The site on this UTRA domain-containing protein posed a problem of mixed chemistry: exposed hydrophobic side chains lay among acidic and basic ones, across helices and loops. A nanobody had to cover the greasy surface without stranding polar groups away from water. All structures and binding effects described here were computed, not measured.

Target sequence: MIPESWREHRRDDDNELLGYIDELDGRFQARTLFGFPLGKAGDETIAEHLLDSLGLSYLAERWLLTIDGRDDPITVQIAETNPEVVTLRSVDYGYEGDYGTPFTLVVPASPSQLRPERPIA

Starting nanobody: QVKLEESGGGLVQAGGSLRLSCAASGRTDSIGLMGWFRQTPGKERELVAAINWRSGRPHYADSVKGRFTISRDNAKSTVYLQMNSLKPEDTAVYYCAAFLIGDQDFYWGPGTQVTVSS

Co-folded model of the target and the binder:
Amino acid sequence: MIPESWREHRRDDDNELLGYIDELDGRFQARTLFGFPLGKAGDETIAEHLLDSLGLSYLAERWLLTIDGRDDPITVQIAETNPEVVTLRSVDYGYEGDYGTPFTLVVPASPSQLRPERPIA
Amino acid sequence: QVKLEESGGGLVQAGGSLRLSCAASGRTDSIGLMGWFRQTPGKERELVAAINWRSGRPHYADSVKGRFTISRDNAKSTVYLQMNSLKPEDTAVYYCAAFLIGDQDFYWGPGTQVTVSS
């Protein structure tokens, strides 16, 4: 579940929930709807602007999921998210299961278990 | 790596206009947003304007709403900041910035000086 200490952050013009602001030791961390940290913890205004500017576009990105019994993560997309769970679907042709196989994680999802896909530098 | 280069800064009288450009090159495939921050000596960088790279939706700081307009050209990986009705308090170094979702960090240009004289 999303921690009670995390403040909801909504877009001013349509009141859409974009994510959360997590304050720790006077620093503010922007977080996705499933709790993944966006950017670095720091100034509150920067965290708010980051959520306002990105909106929900992080949901359309590809993510990497680490699962038990595999060394390599699998490529997934976010299918659905709420304050309790995030549902993912495999989009990885190298995964031994069927394309589109669903997975569910408890929210907040651990960055070690679910993280954005990165291009090789 | 993402490389950002700003242009268009300079000296202008109050009430005047300037147009900043910022071109991105290199690894531009994971840009989530681009825009400008500005900084005066002794202060932290502050957001001026940003544009969502996927949707094209702009976001502005309250201090520049109605005076500044951000736009983009995705084919050139370039953003523009049209600054109208400039005030002496807009004097700052303006830094182009790109936030890459995969890196969870901002990349910065070298900065361009904007000076507004009364």

Numbering runs sequentially along each chain, without an antibody scheme. Residues belong to the binder unless assigned to the target.

## Candidate 1

D29F+L33G+R57Q altered D29, which grazed target P119; L33, which rested on target S53 and L54; and R57, which paired with target D13 beside the like-charged R11. The candidate greatly underperformed the starting design in silico. No reliable pose emerged, but losing both leucine packing and a salt bridge was a plausible cause.

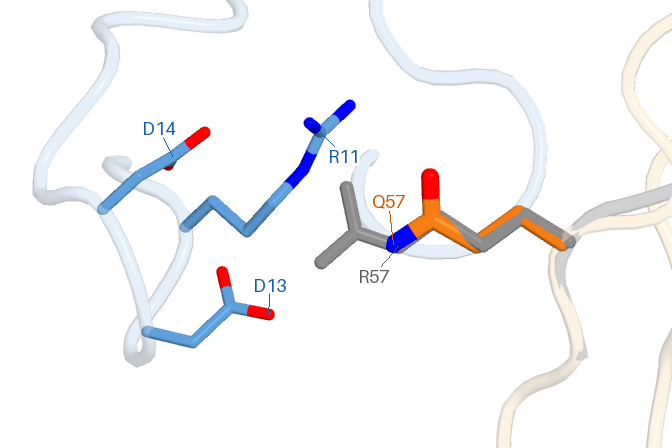
R57Q is overlaid on the earlier pose near target R11, D13 and D14, with the old side chain gray, the new orange and the target blue. The close-ups each come from a single predicted structure, whose polar contacts are dashed; only those that persist from model to model count as bonds in the text.

## Candidate 2

I101W+D103E changed CDR3, where I101 touched target L54, E61 and P116, and D103 brushed target R118. The pair was predicted to stabilize the complex and entered the running best. W101 reached target L38, Y58, E61, W63 and P116, while E103 remained peripheral. The broad indole probably supplied the gain, though neither edit was tested alone.

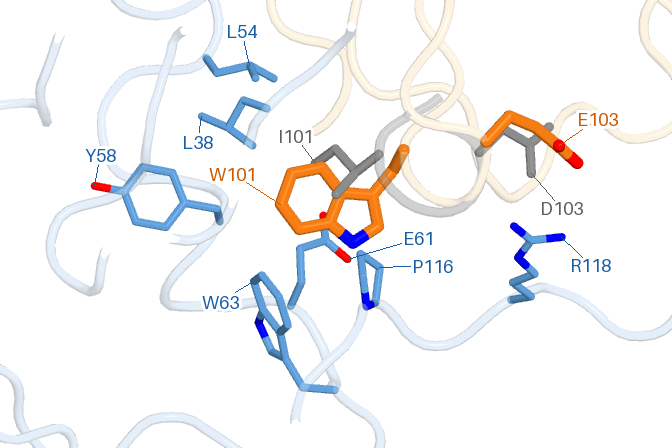
I101W+D103E is shown with target L38, Y58, E61, W63, P116 and R118.

## Candidate 3

F99 lay against target G39 and L50, and D105 formed a salt bridge with target K40. F99Y+D105T was predicted to destabilize the complex severely and gave no trustworthy pose. Burying a hydroxyl, removing the charge pair, or both may have been responsible.

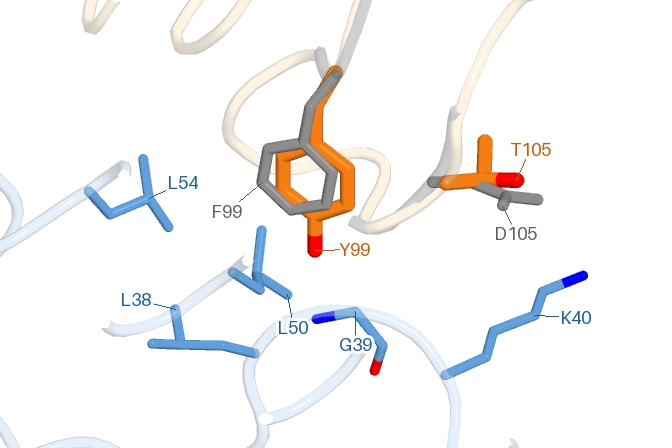
F99Y+D105T is overlaid on the earlier pose near target G39, K40 and L50.

## Candidate 4

S30E+F106M replaced a serine touching target P119 and a phenylalanine covering target I46 and L50. In silico it underperformed the running best by a wide margin. The nanobody docked differently, and neither new residue kept a steady contact, suggesting that one or both originals had helped to position it.

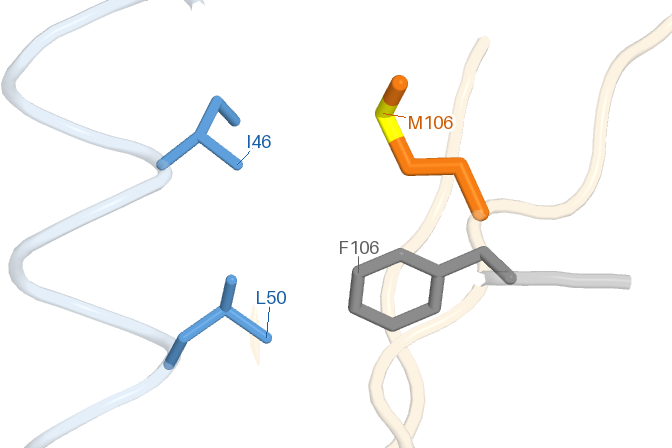
F106M is shown with target I46 and L50.

## Candidate 5

L33W+R57E+F99S changed the leucine on target S53 and L54, the arginine paired with target D13, and the ring on target G39 and L50. Strong destabilization was predicted, with no dependable pose. Tryptophan might have crowded the helix, glutamate repelled target D13, or serine left hydrophobic surface uncovered.

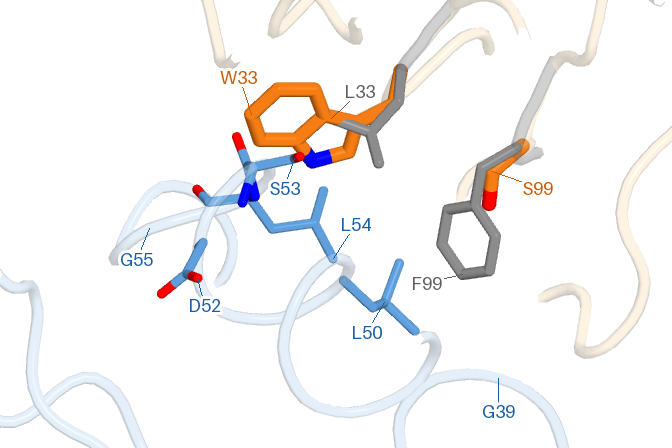
L33W+F99S is overlaid on the earlier pose near target G39, L50, S53 and L54.

## Candidate 6

W101I+Q104L reverted the tryptophan beside target Y58 and W63 and replaced Q104, which touched target F36 and L38 and hydrogen-bonded to the target G39 backbone. The candidate underperformed badly in silico, and its placement was uncertain. Since the starting design had accommodated I101, the loss of glutamine's amide probably contributed.

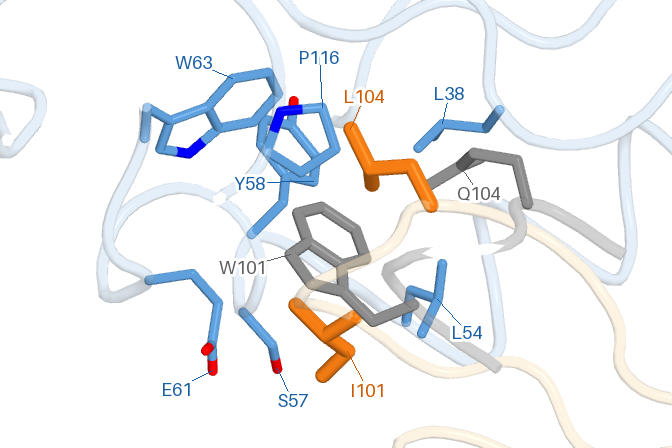
W101I+Q104L is shown with target L38, Y58, W63 and P116.

## Candidate 7

In CDR2, N52 hydrogen-bonded to target S57 and the backbone of target S53 and L54, while R54 paired with target E61. N52L+R54H was predicted to destabilize the complex sharply. No convincing pose was available, but the chemistry suggested a reason: leucine's side chain cannot hydrogen-bond, and histidine is short and usually neutral.

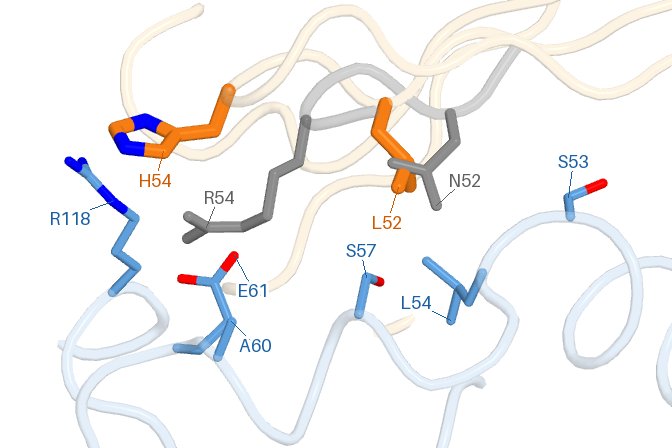
N52L+R54H is shown with target S53, L54, S57 and E61.

## Candidate 8

L33I+R57L+F99W revisited L33 on target S53 and L54, R57 beside target R11 and D13, and F99 on target G39 and L50. The combination heavily underperformed the running best in silico. I33 added target L50 and W99 added target L38 and L54, but L57 found no lasting partner, and Q104 traded its contacts for target K40. The lost interactions may have outweighed the extra packing.

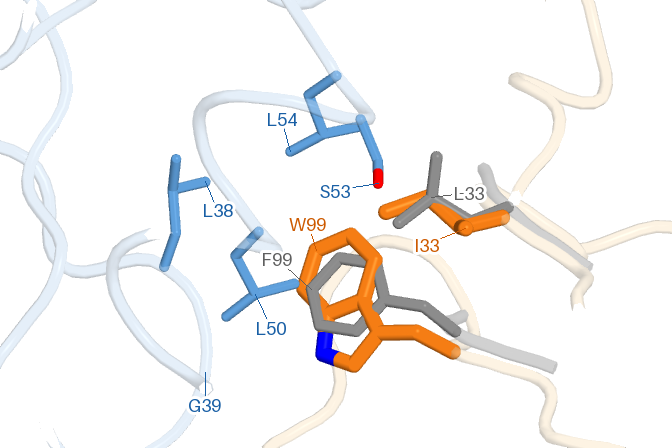
L33I+F99W is shown with target L38, G39, L50, S53 and L54.

## Candidate 9

R54G+Q104L replaced the arginine paired with target E61 and the glutamine bonded to target G39. The prediction was a large destabilization. G54 made no steady contact, L104 settled against target F36 and P116, and the pose shifted, separating W101 from target W63. The original polar contacts may have kept neighboring residues aligned.

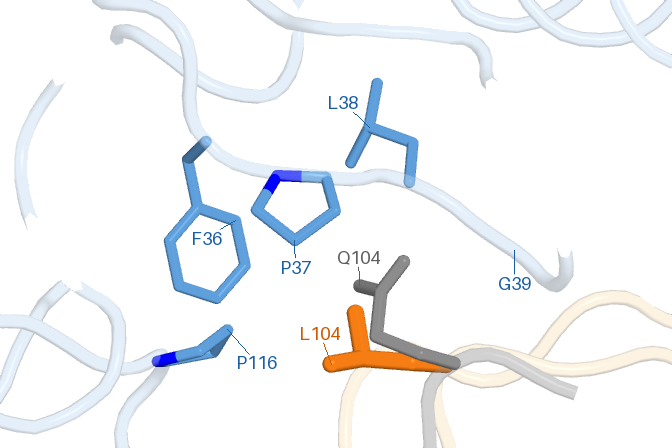
Q104L is shown with target F36, L38, G39 and P116.

## Candidate 10

G32L+G102F added side chains where G32 had skimmed target L54 and G102 had scarcely reached target P116 through R118. This candidate outperformed candidate 2 in silico and became the running best. L32 met target L54 and E61, and F102 lay along target E117 and R118. Filling these gaps apparently outweighed losses elsewhere, including the salt bridge from D105 to target K40.

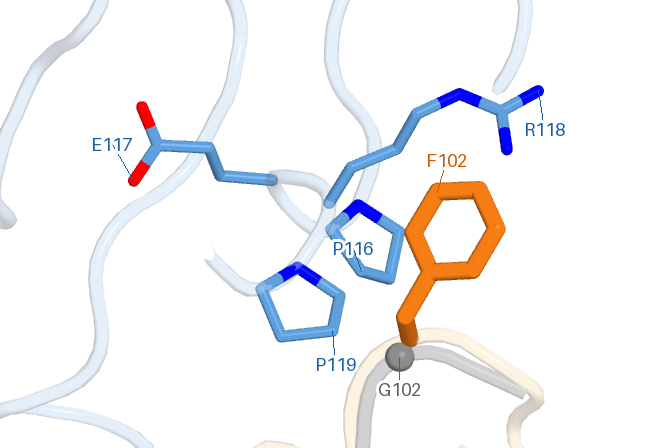
G102F is shown with target P116, E117, R118 and P119.

## Candidate 11

R27E+H59N+F99W changed R27, marginally near target P119; H59, against target D52; and F99, on target G39 and L50. Together the edits were predicted to stabilize the complex, and all were carried forward. E27 formed a salt bridge with target R118, N59 hydrogen-bonded to target S53, and W99 covered target L38, L50 and L54. Any of these could have helped. F99W had also appeared in candidate 8, so its surroundings or companion edits probably mattered.

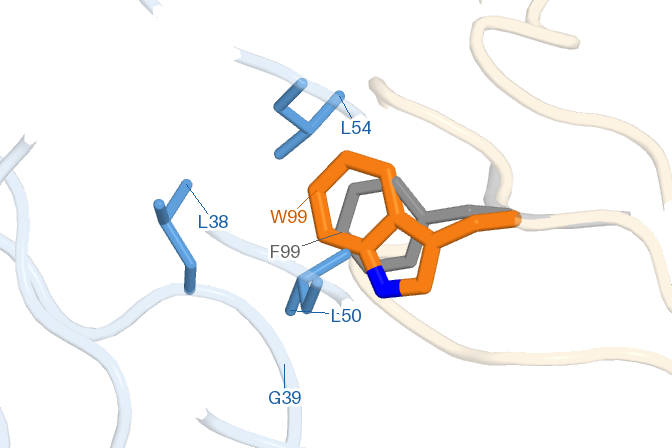
F99W is shown with target L38, G39, L50 and L54.

## Candidate 12

L33Y+R54K enlarged the residue on target S53 and L54 and exchanged the cation facing target E61. It drastically underperformed the new running best in silico, yielding no reliable pose. Tyrosine may have been too bulky, or lysine unable to reproduce arginine's geometry.

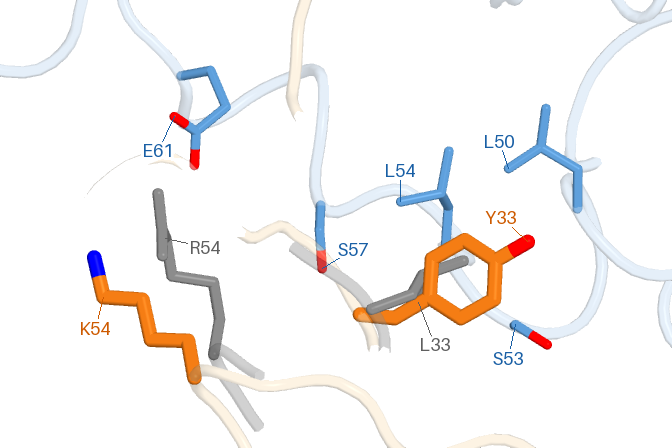
L33Y+R54K is overlaid on the earlier pose near target S53, L54 and E61.

## Candidate 13

N59K+E103Y replaced the amide bonded to target S53 and a glutamate that only grazed target R118. The pair was predicted to destabilize the complex. K59 formed salt bridges with target E48 and D52, and Y103 engaged target R118, but the pose shifted and E27 lost its own bridge to that arginine. The new contacts seemingly came at the expense of established ones.

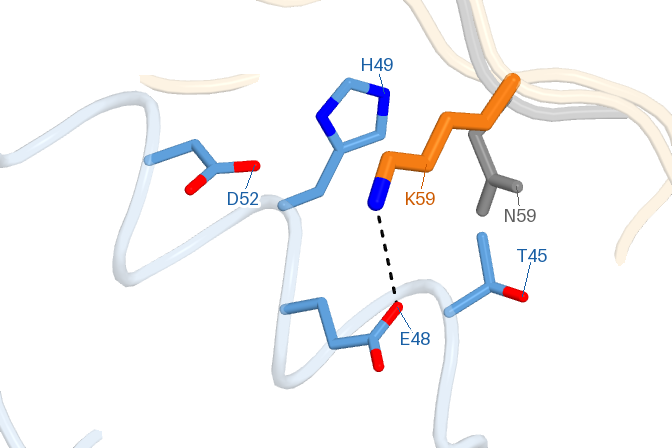
N59K is shown with target T45, E48, H49 and D52, with the old binder laid onto the new pose.

## Candidate 14

N52I+W101Y altered the asparagine bonded to target S53, L54 and S57, and the tryptophan that contacted target Y58, E61, W63, P116 and the R62 backbone. Severe destabilization was predicted. The pose was unresolved, though lost hydrogen bonds and a smaller ring were reasonable suspects.

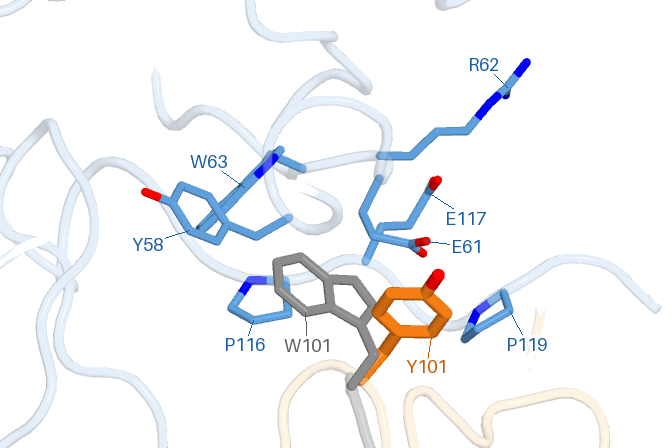
W101Y is overlaid on the earlier pose near target Y58, E61, R62, W63 and P116.

## Candidate 15

N52L+F102E replaced that same hydrogen-bonding asparagine and the ring on target E117 and R118. The candidate underperformed in silico. L52 rested on target L54 and S57, and E102 paired with target R118, while R57 lost its bridge to target D13. Leucine could therefore fit, but the new contacts probably did not repay those surrendered.

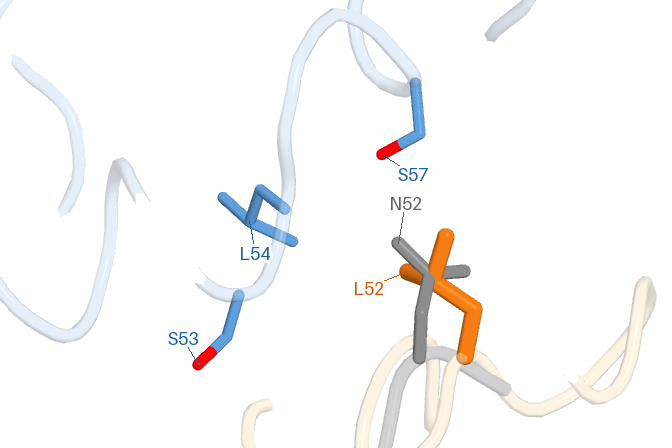
N52L is shown with target S53, L54 and S57.

## Candidate 16

R54D+Q104I reversed the charge paired with target E61 and replaced the glutamine contacting target F36, L38, G39 and P116. These edits were predicted to destabilize the complex greatly. D54 sat near the like-charged target E61, and I104 hardly reached target G39 and K40, so repulsion and a lost backbone bond were both likely costs.

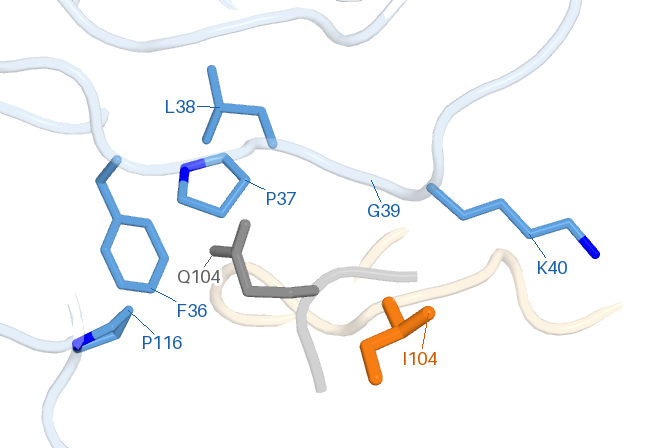
Q104I is shown with target F36, L38, G39, K40 and P116.

## The resulting design

Candidate 11 was the overall best and far outperformed the starting design in silico, with a confidently modelled interface. It carried R27E+G32L+H59N+F99W+W101's parent edit I101W+G102F+D103E.

Final nanobody: QVKLEESGGGLVQAGGSLRLSCAASGETDSILLMGWFRQTPGKERELVAAINWRSGRPNYADSVKGRFTISRDNAKSTVYLQMNSLKPEDTAVYYCAAWLWFEQDFYWGPGTQVTVSS

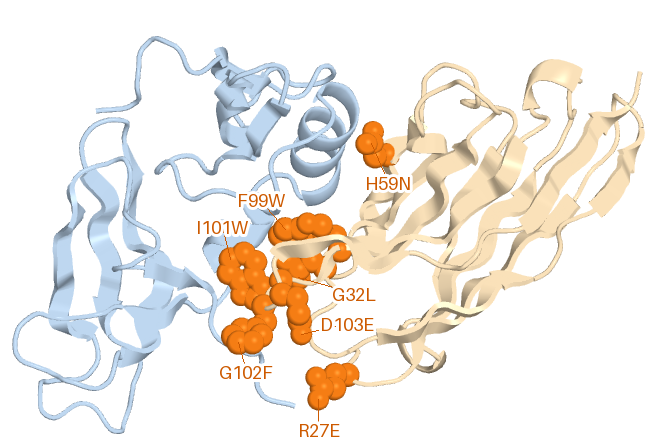
The whole complex is shown with the target pale blue, the binder pale orange and the changed side chains as orange spheres.

The predictions favored large aromatics in CDR3: W99 over target L38, L50 and L54, W101 against target Y58 and W63, and F106 on target I46. They also favored L32 and F102 in place of glycines, with leucine retained at position 33.

Around this packing, they favored amides at 52, 59 and 104 for hydrogen bonds to the target helix and G39 backbone. The preferred charges were complementary, with E27, R54, R57 and D105 facing target R118, E61, D13 and K40, respectively.

The predictions disfavored replacing L33, R54 or R57, shrinking W101, and exchanging N52 or Q104 for aliphatic residues. Because edits always came in groups, these preferences remained inferences, but the better designs added contacts while keeping those polar side chains.